Engineer: What is the target?

Analyst: A CopZ zinc binding domain-containing protein from Chloroflexota, possibly just one domain of it.

Engineer: We start with a 63-residue minibinder.

The target: MPKTKTKTELQPAKWQITATTIRCELVDDFVTIMVNKDWSTRCAWYNRYKQKALEDKKQKFDKKISLKMEKCNGPECSYVIGYRDKLIKEESGEK

The starting binder: SEPMIRFTMTDLNGNTVEVEFTLDEADEMLKKMEEKLKKNGVSPKEIKQMLRAFREVIEDLLN

Predicted starting complex, target first:
Amino acid sequence: MPKTKTKTELQPAKWQITATTIRCELVDDFVTIMVNKDWSTRCAWYNRYKQKALEDKKQKFDKKISLKMEKCNGPECSYVIGYRDKLIKEESGEK
Amino acid sequence: SEPMIRFTMTDLNGNTVEVEFTLDEADEMLKKMEEKLKKNGVSPKEIKQMLRAFREVIEDLLN
């Protein structure tokens, strides 16, 4: 659960989507973290690989991707939560 | 209302590129992001990986 527990205490974000592409050192790949207007989060890498593997047990991934998925702490890993919290701080700290 | 997207990319050297766009501008923005990354000296391999990540986001938003 994010630190902020009630939606009514946060104003909606300024943009419909705020996103950042960074290198995730855990999966050794570029990932994109997305934050919606209601502050919900997604990681595109997690959605494409680890979430797909959990939803479709028949889907096969090569060994390299499978090893990366084991290291992924998604869906709300420290990078995802940290980015959202940074954005919340930026918008609440502005004039 | 038309979605407004704020998008940043951070390369391996820590340089950040930021754009704001609506979803219907995504193809134009992809080209602009590529040119900015090239101008900053980002390697072709890194550019390919970052643009793939950008395209995945756009495809996700279109669905």

Where is the site?

Analyst: It centers on the target's strands at Ile17 to Arg23 and Asp29 to Met34, with a loop and helices nearby. The binder's first strand pairs with the former, and its second helix lies across the latter. All structures and outcomes here are computed, so experiments might disagree.

Engineer: Replacements are in the binder, and their contact partners in the target. Helix residue Met50 rests on Phe30. How does affinity compare with Met50Leu?

Analyst: Predicted affinity is lower, so the start remains the working design. Leucine still meets Phe30, but binder Met9 loses Thr21 and binder Thr8 loses a hydrogen bond. Branching may disturb the neighboring strand.

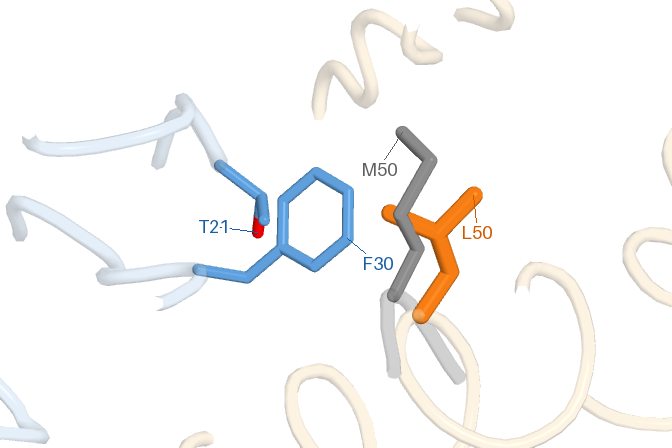
Met50Leu near target Thr21 and Phe30, with the old side chain gray, the new orange and target residues blue. Throughout, dashed lines are the polar contacts of just the one model drawn; a bond that most other predictions lack is treated as absent in the text.

Engineer: Arg6 pairs with the target strand and salt-bridges Glu90, Leu12 touches Arg23 and Phe30, Glu46 touches Phe30, and Leu61 touches Ile17. Do Arg6Glu, Leu12Ala, Glu46Asp and Leu61Lys strengthen the hold?

Analyst: No, predicted binding gets far weaker, and no reliable arrangement emerges. Charge repulsion at Glu90 and lost hydrophobic packing are plausible causes, inseparable here.

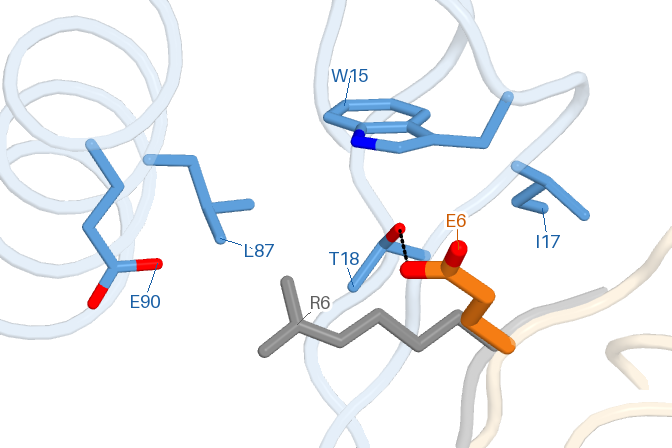
Arg6Glu with target Trp15, Ile17, Thr18 and Glu90.

Engineer: Does Leu12Tyr, in the loop against Arg23 and Phe30, make a better binder?

Analyst: No, a much worse one in the model. Tyrosine keeps both partners, so the contacts hardly explain it. Leucine's shape may simply fit best.

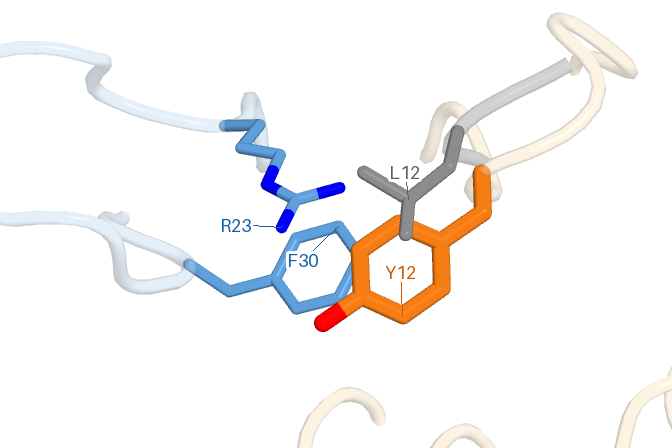
Leu12Tyr with target Arg23 and Phe30.

Engineer: Phe7 contacts Ala19 and Thr32, Thr8 hydrogen-bonds along the target strand, Asp60 salt-bridges Arg42, and Leu61 meets Ile17. What would you expect from Phe7Tyr, Thr8Ile, Asp60Asn and Leu61Tyr?

Analyst: Probably weaker binding. Tyr7 and Asn60 make new hydrogen bonds and Tyr61 shifts to Gln16, but backbone bonds to Ile17 and Thr21 disappear. Frayed strand pairing may outweigh the additions.

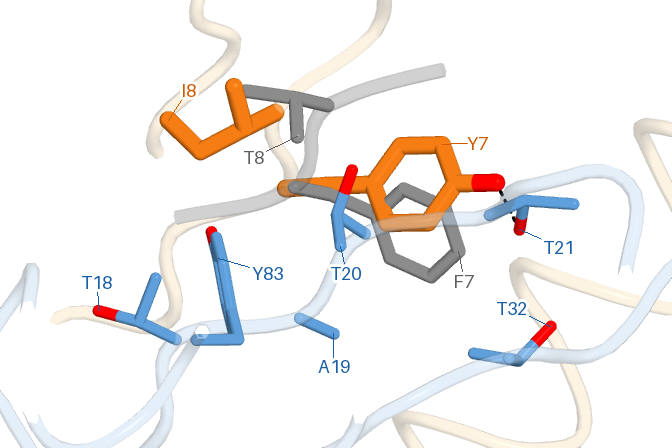
Thr8Ile and Phe7Tyr with target Ala19, Thr20, Thr21 and Thr32.

Engineer: Helix residue Phe54 has no consistent partner. Does Phe54Asn leave the target bound more firmly?

Analyst: Yes, far more firmly by prediction, and this mutant becomes the working design. Asparagine hydrogen-bonds to Thr21, which binder Met50 now also reaches. A small amide likely satisfies the hydroxyl and lets the helix settle closer.

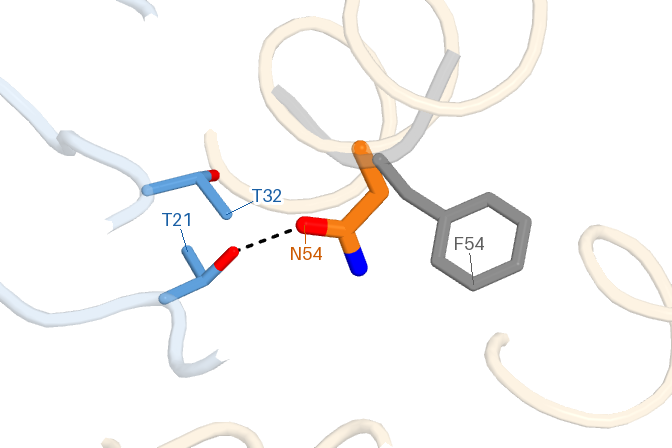
Phe54Asn with target Thr21 and Thr32.

Engineer: Ile5 touches Ile17, Glu20 touches Trp15, Glu46 touches Phe30, and Glu56 salt-bridges Arg48. How does affinity compare with Ile5Leu, Glu20Pro, Glu46Ile and Glu56His?

Analyst: Modelled affinity is much lower. Leu5 and Ile46 keep their partners, while Pro20 and His56 lose theirs. Proline lacks a backbone amide hydrogen and could disrupt the binder's second strand, though it isn't tested alone.

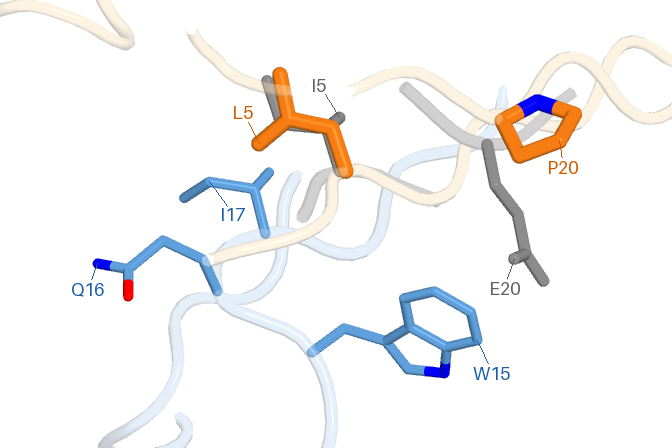
Ile5Leu and Glu20Pro with target Trp15, Gln16 and Ile17.

Engineer: Ala53 sits against Phe30. Does Ala53Val strengthen the hold?

Analyst: No, predicted binding stays roughly where it was, and the working design keeps alanine. Valine meets the same ring, apparently fitting without adding much.

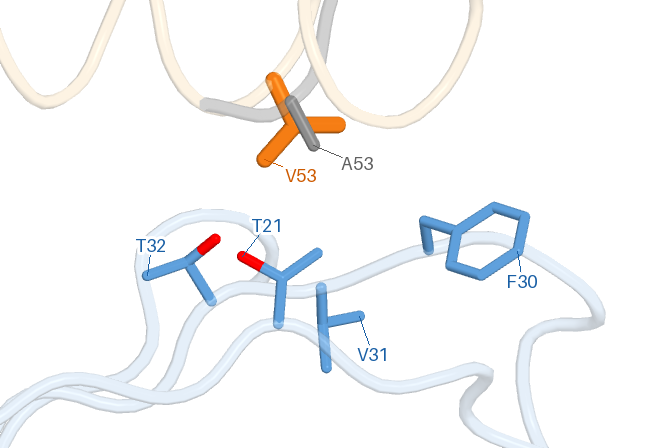
Ala53Val with target Phe30, Val31 and Thr32.

Engineer: Now Ala53Val joins Glu20Thr, Glu56Tyr and Leu61Ile, at positions touching Phe30, Trp15, Arg48 and Ile17 respectively. Is that a better binder?

Analyst: Yes, in the model, and all four enter the working design. The partners remain, Val53 adds Val31, and Tyr56 lies against Arg48 without the salt bridge. Since valine alone changes little, the gain probably involves the other replacements.

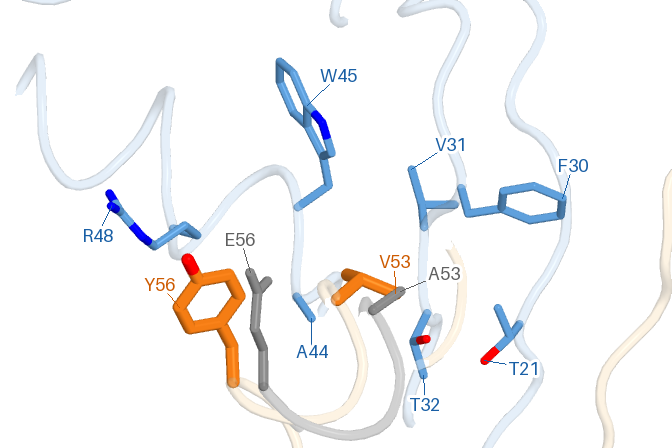
Ala53Val and Glu56Tyr with target Phe30, Val31 and Arg48.

Engineer: Arg6 and Arg52 salt-bridge Glu90 and Asp29, Phe7 covers Ala19 and Thr32, and Leu12 meets Arg23 and Phe30. What should Arg6Leu, Phe7Met, Leu12Glu and Arg52Lys do?

Analyst: They are expected to weaken binding greatly. Both salt bridges go, Met7 keeps only Ala19, and Glu12 loses its partners. Binder Asn54 also gives up a bond to Thr32. The damage may be cumulative.

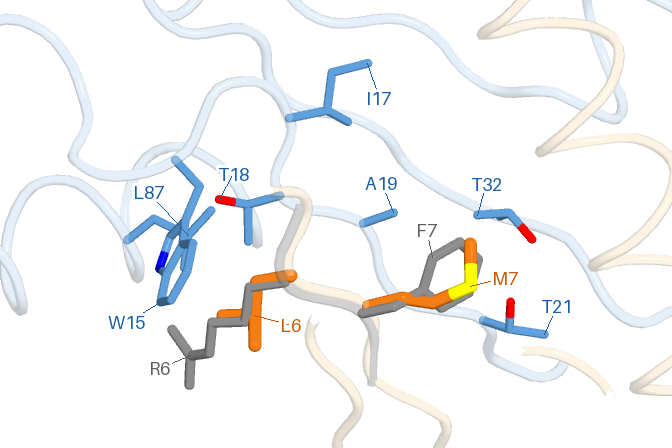
Arg6Leu and Phe7Met with target Trp15, Thr18, Ala19 and Thr32.

Engineer: Pro3 touches Trp15, Ile5 and Ile61 touch Ile17, and Met50 spans Thr21 and Phe30. Is the target held more firmly with Pro3His, Ile5Met, Met50Lys and Ile61Leu?

Analyst: No, far less firmly, the model suggests. His3 only grazes Gln16, the others keep their partners, and a backbone bond to Ile17 goes. Lysine's charge may suit the Phe30 patch poorly, but blame can't be assigned.

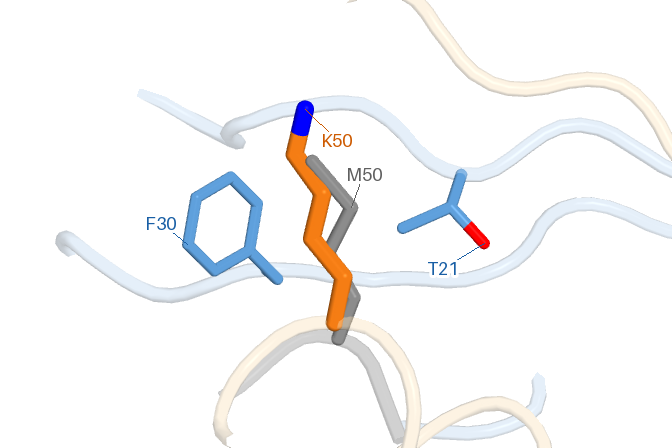
Met50Lys with target Thr21 and Phe30.

Engineer: Helix residue Val57 lies on Thr32 and Met34. How does affinity compare with Val57Ala?

Analyst: Predicted affinity is higher, and alanine joins the working design. It keeps both partners, while binder Tyr56 gains a hydrogen bond to Tyr49 and binder Asp60 reaches Met34. Less bulk probably seats the helix better, although binder Arg6 loses its salt bridge and binder Phe7 loses Thr32.

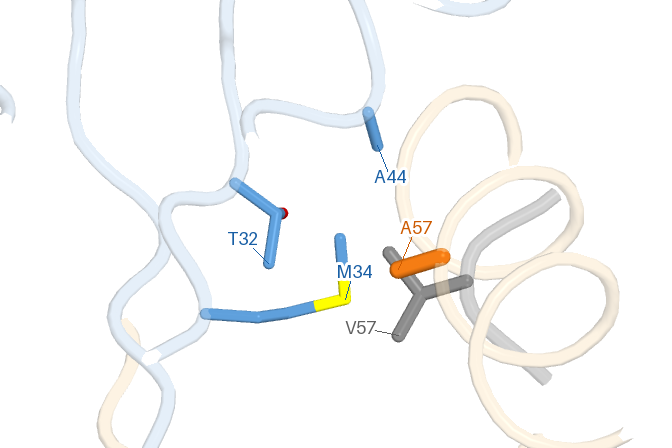
Val57Ala with target Thr32, Met34 and Ala44.

Engineer: Met4 and Thr8 make backbone bonds to the target, Glu46 skims Phe30, and Gln49 touches Phe30 and hydrogen-bonds to Arg23. Do Met4Glu, Thr8Leu, Glu46Met and Gln49Thr strengthen the hold?

Analyst: No, computed binding gets weaker. Strand pairing survives and Met46 meets Phe30, but the shorter Thr49 misses Arg23, and binder Thr20 leaves Trp15. Either loss could contribute.

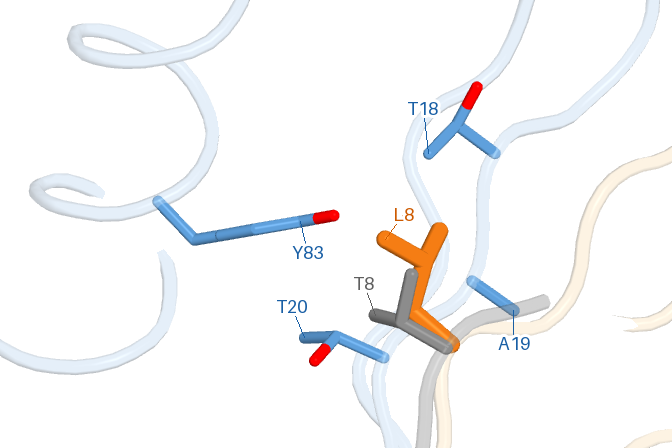
Thr8Leu with target Ala19, Thr20 and Tyr83.

Engineer: Val53 rests on Phe30 and Val31. Does Val53Tyr make a better binder?

Analyst: No, a worse one by prediction. Tyrosine hydrogen-bonds to Asp29 and Tyr49 and reaches Trp45, but binder Tyr56 loses Tyr49 and binder Gln49 loses Arg23. The large ring seems to displace useful contacts.

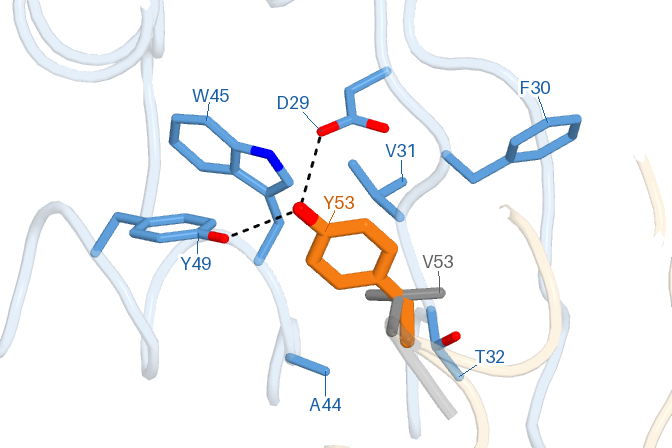
Val53Tyr with target Asp29, Phe30, Trp45 and Tyr49.

Engineer: Thr8 pairs with Ala19 and Thr21 and hydrogen-bonds to target Thr20. What would you expect from Thr8Val?

Analyst: Probably no change in binding, so threonine stays. The backbone pairing persists, suggesting the hydroxyl is dispensable.

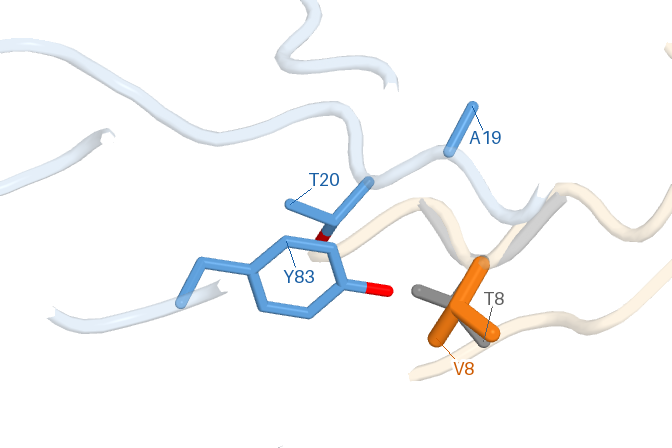
Thr8Val with target Ala19, Thr20 and Tyr83.

Engineer: And does Thr8Glu, at that same paired position, bind more firmly?

Analyst: No, about as firmly in the model, and it isn't kept. Glutamate preserves the pairing and hydrogen-bonds to target Thr20. The backbone appears to do the work here.

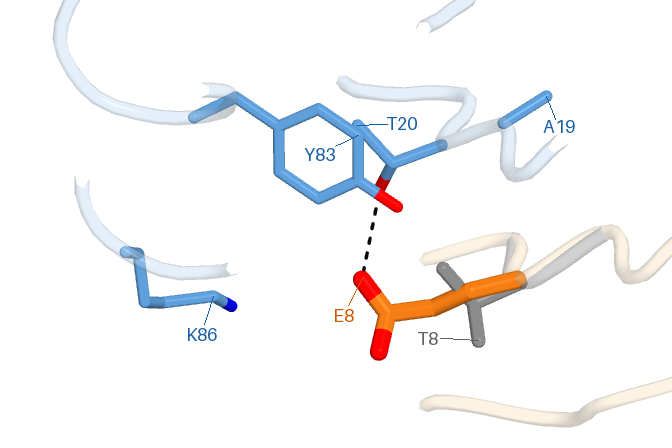
Thr8Glu with target Ala19, Thr20, Tyr83 and Lys86.

Engineer: Phe7 lies over Ala19. How does affinity compare with Phe7Arg?

Analyst: Predicted affinity is far lower, with no dependable bound structure. A charge in this nonpolar spot may upset the interface or the binder's own fold.

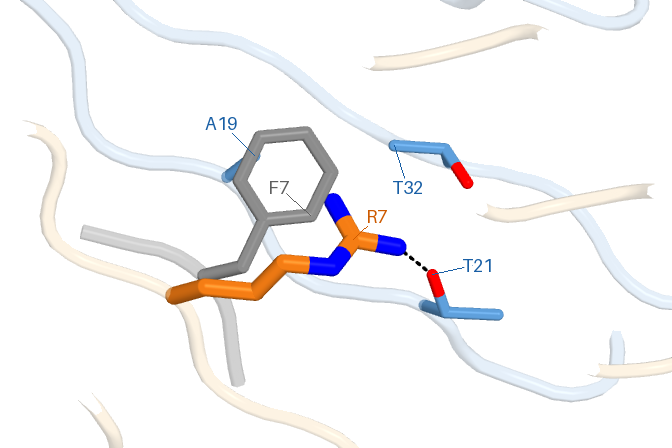
Phe7Arg with target Ala19, Thr21 and Thr32.

Engineer: Binder Thr20 touches Trp15. Does Thr20Ile strengthen the hold?

Analyst: No, modelled binding is roughly unchanged, so threonine stays. Isoleucine keeps Trp15, and binder Pro3 and Phe7 pick up Gln16 and Thr32, to no evident benefit.

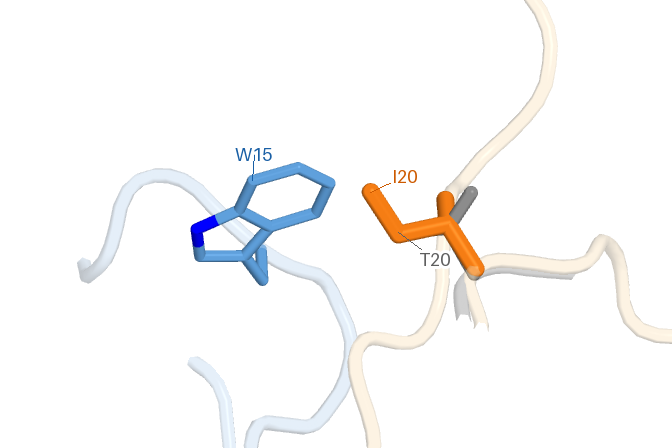
Binder Thr20Ile with target Trp15.

Engineer: Which design is best overall?

Analyst: The one carrying Glu20Thr, Ala53Val, Phe54Asn, Glu56Tyr, Val57Ala and Leu61Ile. It is predicted to bind far better than the start, with a confidently modelled interface.

Its sequence: SEPMIRFTMTDLNGNTVEVTFTLDEADEMLKKMEEKLKKNGVSPKEIKQMLRVNRYAIEDILN

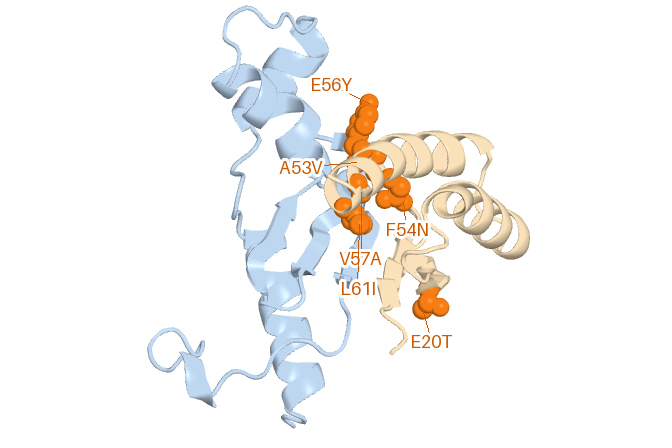
The final complex, with the target pale blue, the binder pale orange and side chains changed from the start as orange spheres.

Engineer: What does this target want from a binder?

Analyst: The predictions favor a strand, binder residues 4 to 10, paired by its backbone with target Gln16 to Thr21. Along it and the following loop, they favor hydrophobic Phe7 over Ala19 and Leu12 against Arg23 and Phe30. Position 8 accepts threonine, valine or glutamate, and position 20 on the next strand accepts threonine or isoleucine.

On the binder's helix, the clearest predicted gains come from polar Asn54, which bonds to Thr21 and Thr32, and small Ala57 over Thr32 and Met34. Flexible Met50 and a compact residue at 53 suit Phe30. Binder Gln49, Arg52, Tyr56, Asp60 and Ile61 complete the interface, though none is tested alone.

The predictions argue against arginine at 7, tyrosine at 12 or 53, leucine at 50, and restoring bulk at 54 or 57. Extra hydrogen bonds seem of little use when they cost existing packing or strand pairing.